# Mutations in a nanobody against a C-type lysozyme inhibitor domain

The starting design is a 123-residue nanobody (VHH) modelled against the strands and adjoining loops of a C-type lysozyme inhibitor domain-containing protein from Burkholderiales.

Target sequence: MRSVHAWGGVLALATGLACAQGGKPPKAEKKSQPQEVSLSCEAVYLPARTTWTRLVRIGYDQQRVRTVQIDGVPVYTFNVRDTVILTSTDNERIQIDTAAQTWSSDFRGAATSQGRCERR

Starting design: AVQLQASGGGFVQPGGSLRLSCAASGFTSSLKVVGWFRQAPGKEREFVSAISLITGITYYADSVKGRFTISRDNSKNTVYLQMNSLRAEDTATYYCAAATKIGPMLPEFAKYWGQGTQVTVSS

The two are predicted to dock like this:
């Protein structure tokens, strides 16, 4: 009970000691692990009518999209509206609906694509 | 800049085989996709095959599936197109092409093009 030292430690540190003890909330364990979703999207490009597999990897933290990769390359600029991820890579503007599991894109009028995605 | 050198073309009888090579030099670490197109006289350039340097996924036109195989050798910055069971309709100038951006290998997306190598299949 002579935690006067602990209290004194609480002062020096003290706030640090108490914060270290109480400030380590193990409650963060429940959702501290990020979740990843991988989509394999079969995109049909027009006018060429060729099918390309586009790989999408989405990192979630607390149900918010934090990271997006397309074909193994990170995309740092993206917007999320409801279930739709809106982004671009170079000249290709891309929409991915994670609920409907669909892909669409536009390559500045040179090509367009549409397709369905499957979770991996 | 990147230079692509296509080689391995030649004359072959129907049913024969050829292997094309596409050697890349320069800033090759920027390349994301490498592929092959072909163009016969009087025809539009058409896609043949491609390989993603990021994922390793390979792509083939329907007309060559099962007969052609694309592969890469990263130690030599070279992509190969093994062409088996060749037919007269495979006669064309074959072009190696590369893109520096993620995306499909469409002609509009290719940034670098090699000089063509002629493949002639005739009996």
């Amino acid at each position: 009970m002579r935690s006067v030292h602990a209290w004194g430690g609480v002062l020096a540190l003290a706030t640090g000691l108490a914060c270290a003890q109480g400030g380590k909330p193990p409650k963060a364990e429940k959702k501290s692990q990020p979740q990843e979703v991988s989509l394999s999207c079969e995109a049909v490009y027009l006018p060429a009518r060729t099918t390309w597999t586009r790989l999408v990897r989405i990192g979630y933290d607390q149900q918010r999209v934090r990271t997006v990769q397309i074909d193994g390359v990170p995309v740092y600029t993206f917007n999320v509206r409801d279930t739709v991820i809106l982004t671009s890579t170079d000249n290709e503007r891309i929409q991915i609906d994670t609920a409907a599991q669909t892909w669409s894109s536009d390559f500045r009028g040179a090509a367009t694509s549409q397709g369905r995605c499957e979770r991996r | 800049a990147v230079q692509l050198q296509a080689s391995g073309g030649g004359f072959v009888q129907p049913g024969g085989s050829l292997r094309l090579s596409c050697a890349a030099s320069g800033f090759t670490s920027s390349l994301k996709v490498v592929g092959w197109f072909r163009q016969a006289p009087g025809k539009e350039r058409e896609f043949v095959s491609a390989i993603s340097l990021i994922t390793g996924i390979t792509y083939y036109a329907d007309s060559v599936k099962g007969r052609f195989t694309i592969s890469r050798d990263n130690s030599k910055n070279t992509v190969y197109l093994q062409m088996n069971s060749l037919r007269a309709e495979d006669t064309a100038t074959y072009y190696c092409a590369a893109a520096t951006k993620i995306g499909p290998m469409l002609p509009e997306f290719a940034k670098y093009w090699g000089q063509g190598t002629q493949v002639t299949v005739s009996s």

All structures and effects on binding are a model's predictions, presumably reasonable but not measured. Numbering is sequential along each chain and follows no antibody scheme.

Target Trp52, on a strand, is surrounded by the binder's framework Phe47, CDR2 Ala50 and Tyr59, and CDR3 Pro104 and Met105. Elsewhere in CDR2, binder Ile54 meets target Gly72, while binder Thr55 and Ile57 rest against target Leu55. CDR3 also reaches target Tyr45, Asp71, Val73, Asp90 and Phe107. Each candidate is compared with the working design, the best variant up to that point.

## 1. T55R

With T55R in CDR2, predicted binding is weaker. The original threonine lies against target Leu55, and the arginine variant cannot be placed with confidence. A long, charged side chain may be a poor neighbour for this aliphatic residue. The starting design is retained.

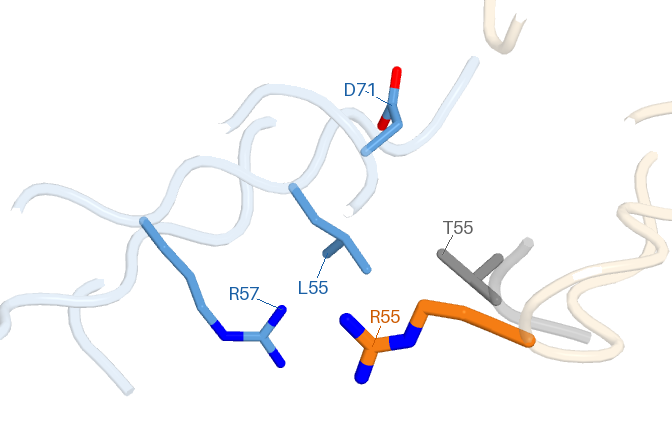
T55R near target Leu55, Arg57 and Asp71, with the old side chain in gray, the new one in orange and target residues in blue. The close-ups each come from a single predicted structure, whose polar contacts are dashed; the description keeps to bonds found in a majority of the models.

## 2. Y59H

Y59H, also in CDR2, brings a large predicted gain. Like tyrosine, histidine sits against target Trp52 and forms a hydrogen bond to the backbone of target Thr53. The contacts therefore do not explain the difference, although the smaller ring may serve both roles with less crowding. This candidate becomes the working design.

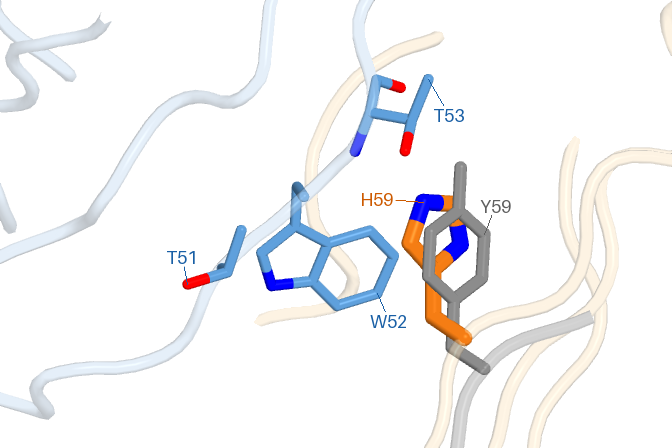
Y59H beside target Thr51, Trp52 and Thr53.

## 3. L106N

The CDR3 mutation L106N is predicted to bind far worse and is dropped. Leucine only grazes target Ala111, yet its replacement leaves the complex without a reliable model. So slight a contact hardly accounts for the loss; the leucine may instead help shape CDR3 or shelter nearby nonpolar surface.

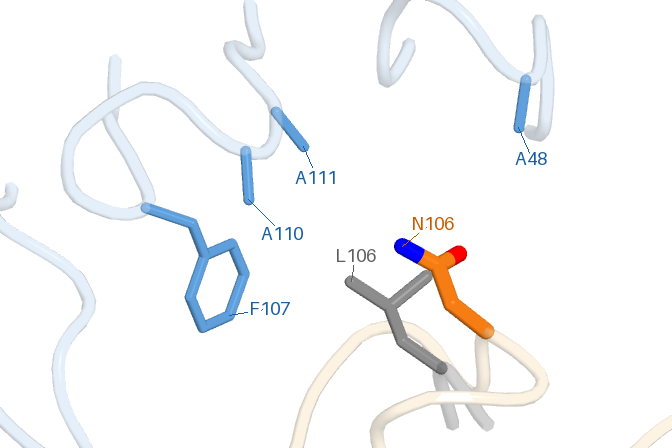
L106N with target Ala48, Phe107, Ala110 and Ala111.

## 4. G103Q

G103Q underperforms severely in silico, so glycine stays. This CDR3 residue lies at the edge of contact with target Trp52, Arg54 and Asp71, and the glutamine variant has no dependable placement. There may be no room for a side chain here, or the loop may need a backbone conformation that glycine adopts most easily.

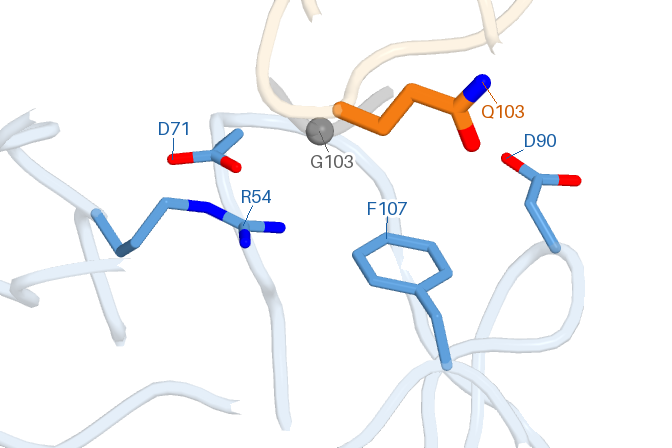
G103Q among target Arg54, Asp71, Asp90 and Phe107.

## 5. I57N

I57N gives a predicted loss and is not kept. In the working design, this CDR2 isoleucine lies across target Thr53 and Leu55, whereas asparagine only brushes them. A polar amide is probably a poor substitute for branched hydrocarbon on this face of the strand.

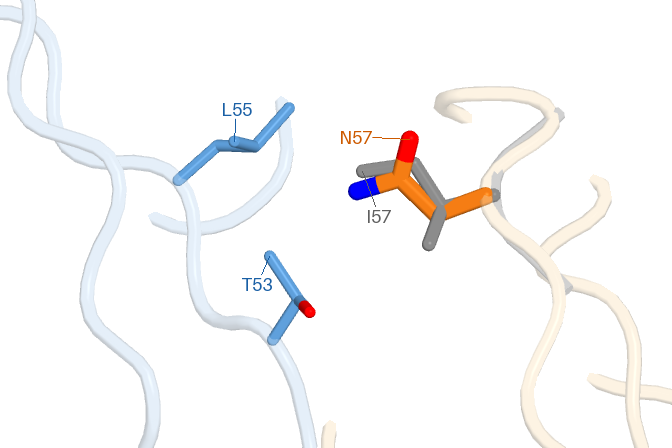
I57N opposite target Thr53 and Leu55.

## 6. I57R

Predicted binding is much weaker with I57R. Arginine maintains the contact with target Thr53 but gives up the one with target Leu55. Both replacements thus loosen the fit against that leucine, which suggests that nonpolar packing there matters. Binder Ile57 remains.

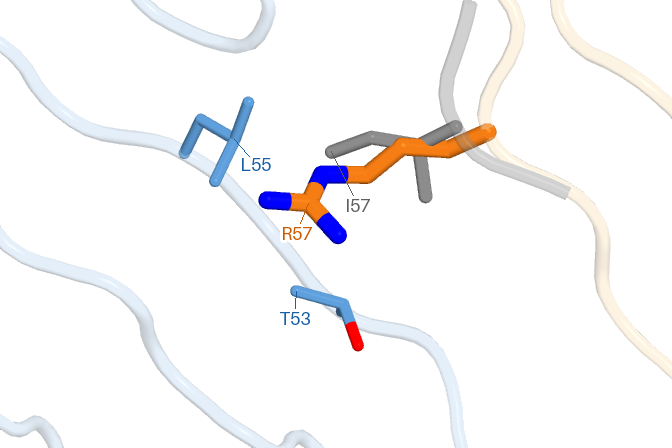
I57R opposite target Thr53 and Leu55.

## 7. F109D

F109D in CDR3 produces a large predicted loss and is set aside. The phenylalanine rests against target Phe107, while the aspartate variant's position on the target is uncertain. Aspartate's very short side chain plausibly brings charge toward the aromatic ring while offering little surface to cover it.

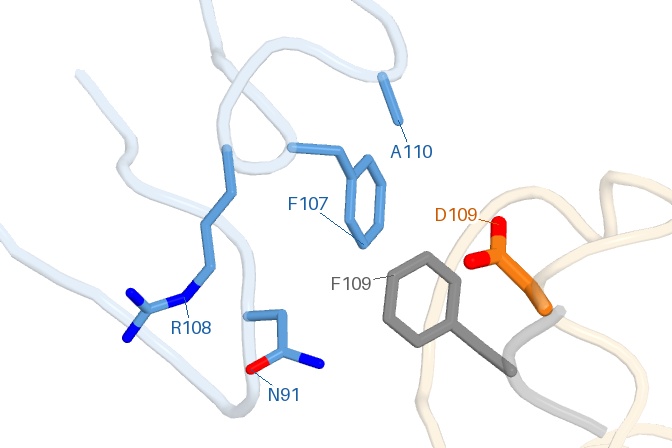
F109D with target Asn91, Phe107, Arg108 and Ala110.

## 8. H59W

The H59W candidate is predicted to bind much worse. Tryptophan preserves the contact with target Trp52 and the hydrogen bond to the target Thr53 backbone, and additionally reaches target Asp71.

The neighbouring CDR2 contacts shift, however. Binder Ile54 loses target Gly72, binder Thr55 exchanges target Leu55 and Asp71 for Gly72, and binder Ile57 picks up target Asp71. The bulky indole appears to displace the loop, consistent with a preference for the smallest of the three rings tried. Histidine is retained.

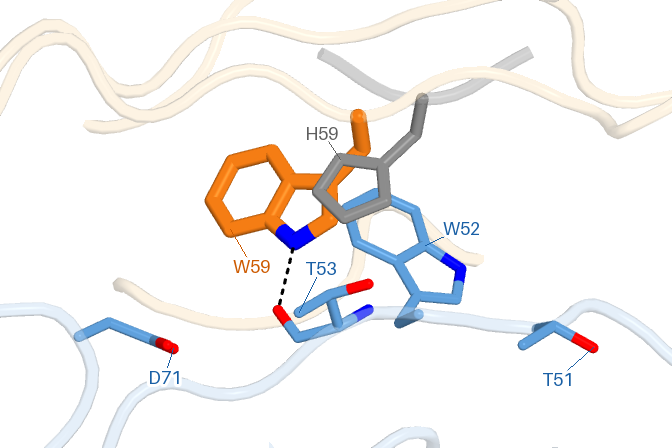
H59W beside target Thr51, Trp52, Thr53 and Asp71.

## 9. P104A

P104A leads to a steep predicted loss and is discarded. This CDR3 proline nestles among target Tyr45, Trp52 and Phe107; with alanine, no convincing complex emerges. Proline rings pack well against aromatic faces and also restrain the backbone, so alanine may sacrifice both surface fit and loop shape.

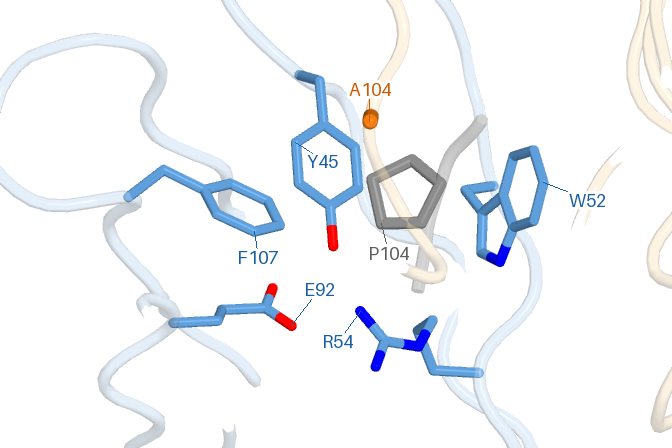
P104A among target Tyr45, Trp52, Arg54, Glu92 and Phe107.

## 10. A50W

With A50W in CDR2, the design underperforms by a wide margin in silico. The alanine methyl group directly meets target Trp52, and the variant cannot be positioned reliably. A tryptophan probably overfills the space beside the target's own indole. Alanine is kept.

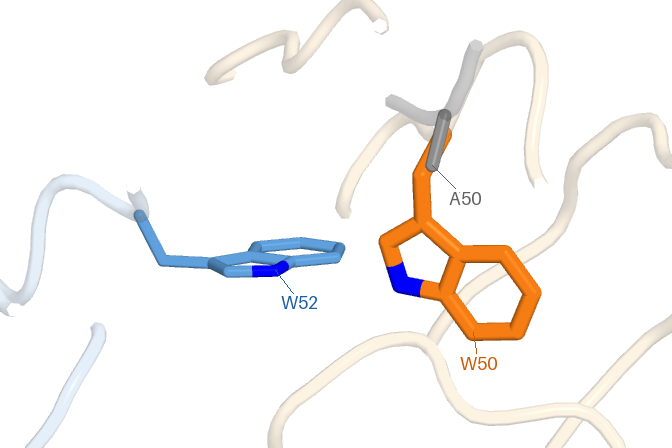
A50W next to target Trp52.

## 11. M105L

M105L outperforms the working design in silico. Methionine and leucine both lie against target Trp52, so this CDR3 position gains no new partner. The branched, less flexible leucine may simply fit the ring more snugly. The mutation is carried forward, making the working design Y59H+M105L.

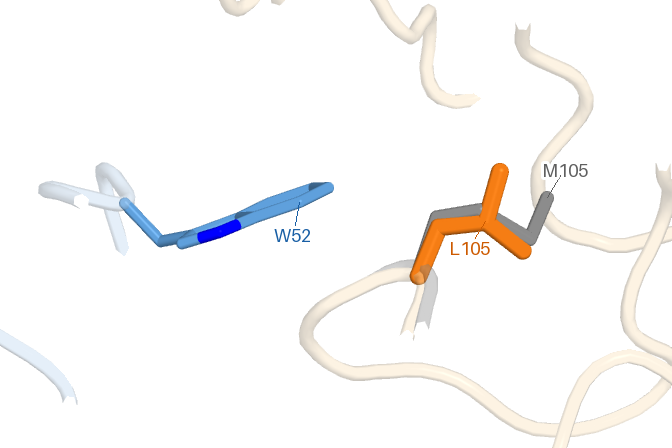
M105L next to target Trp52.

## 12. F109E

F109E leaves predicted binding about the same. Phenylalanine now contacts target Phe107, Arg108 and Ala110, of which glutamate keeps only Phe107. The salt bridge between binder Lys101 and target Asp90 also disappears.

Glutamate's extra methylene may allow packing that aspartate could not provide, although the two were tried in different working designs. With no advantage to the change, binder Phe109 stays.

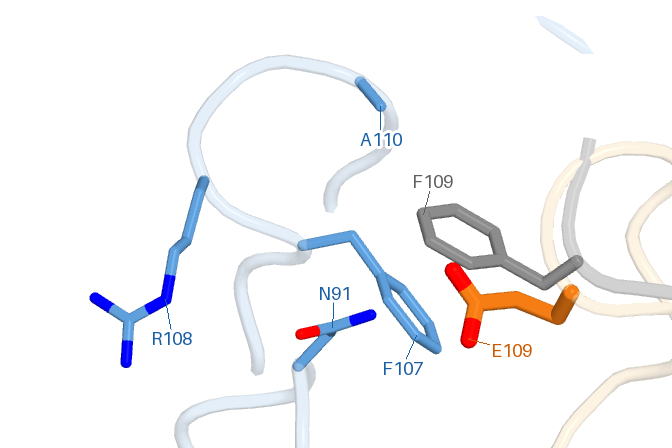
F109E with target Asn91, Phe107, Arg108 and Ala110.

## 13. P104M

For P104M, predicted binding is far weaker. Proline's contacts with target Tyr45, Trp52 and Phe107 again give way to an uncertain complex. Since neither a small nor a long nonpolar side chain substitutes for it, ring shape or backbone restraint seems more important than hydrophobicity alone. The working design is unchanged.

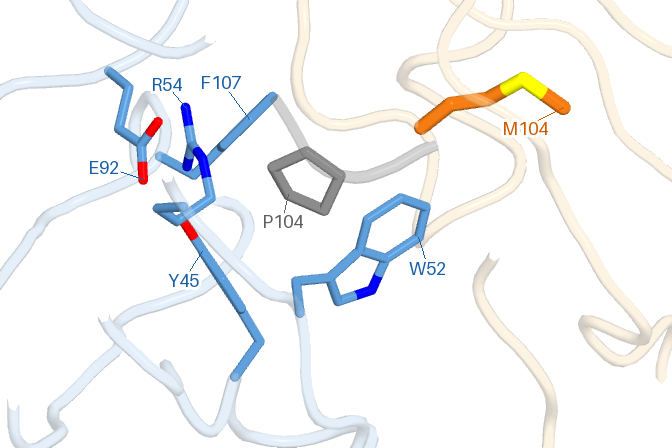
P104M laid onto the earlier design's pose, with target Tyr45, Trp52, Arg54, Glu92 and Phe107.

## 14. F109Y

F109Y is roughly neutral in silico and is not adopted. Tyrosine keeps the contact with target Phe107 and trades target Arg108 and Ala110 for Asn91. All the tolerated residues at binder position 109 reach target Phe107, suggesting that this contact counts for more than the surrounding ones.

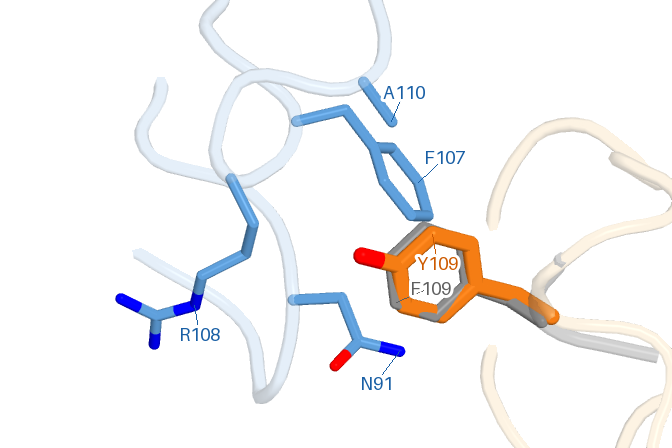
F109Y with target Asn91, Phe107, Arg108 and Ala110.

## 15. K101D

The CDR3 charge reversal K101D is predicted to bind better. Lysine lies against target Asp90 and Asn91 and forms a salt bridge with the former. Aspartate still touches Asp90, now with like charges close together, but makes hydrogen bonds to target Thr89 and Asn91 and to the backbone of target Asp90 and Asn91. Elsewhere, binder Ile54 gains contact with target Val73, and binder Phe109 with target Asn91.

A short carboxylate is well suited to accepting hydrogen bonds from a loop, and this network apparently outweighs the repulsion and the lost salt bridge. The mutation is kept.

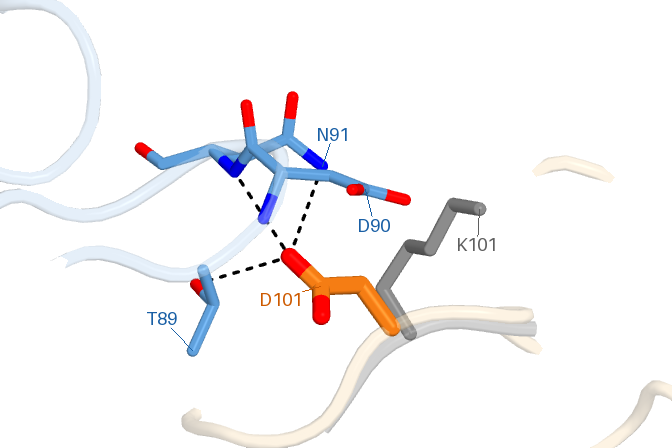
K101D against target Thr89, Asp90 and Asn91.

## Final design and target preferences

The best design overall is Y59H+M105L+K101D, with a confidently modelled interface and far stronger predicted binding than the start.

Final sequence: AVQLQASGGGFVQPGGSLRLSCAASGFTSSLKVVGWFRQAPGKEREFVSAISLITGITHYADSVKGRFTISRDNSKNTVYLQMNSLRAEDTATYYCAAATDIGPLLPEFAKYWGQGTQVTVSS

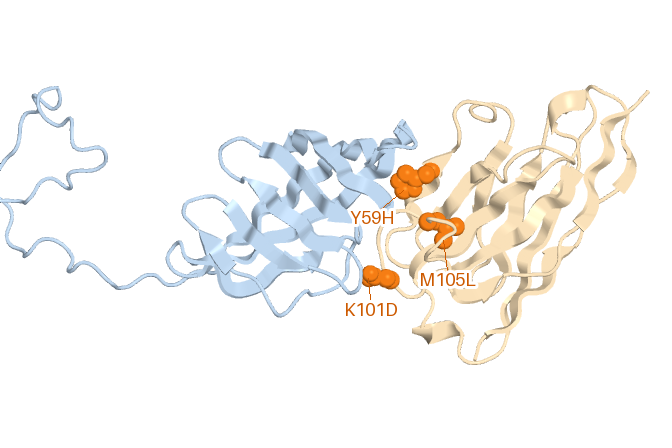
The final complex, with the target in pale blue, the binder in pale orange and side chains that differ from the start as orange spheres.

The predictions favor a close, largely nonpolar fit around target Trp52 and its aromatic neighbours Tyr45 and Phe107. On the binder, this means a small alanine at 50, proline at 104, leucine at 105, and a compact histidine at 59 that also hydrogen-bonds to the strand backbone. Binder Gly103 and Leu106 are preferred over the replacements tried, perhaps because they support the shape of CDR3.

Farther out, the models favor binder Thr55 and a hydrophobic Ile57 against target Leu55. Binder position 109 accepts phenylalanine, tyrosine or glutamate, each long enough to reach target Phe107. At binder position 101, a short hydrogen-bond acceptor suits the target's Thr89 to Asn91 loop better than a lysine of complementary charge.

The binder changes that the predictions disfavor are added bulk at 50, 59 or 103, replacement of Pro104, arginine at 55 or 57, asparagine at 57 or 106, and aspartate at 109.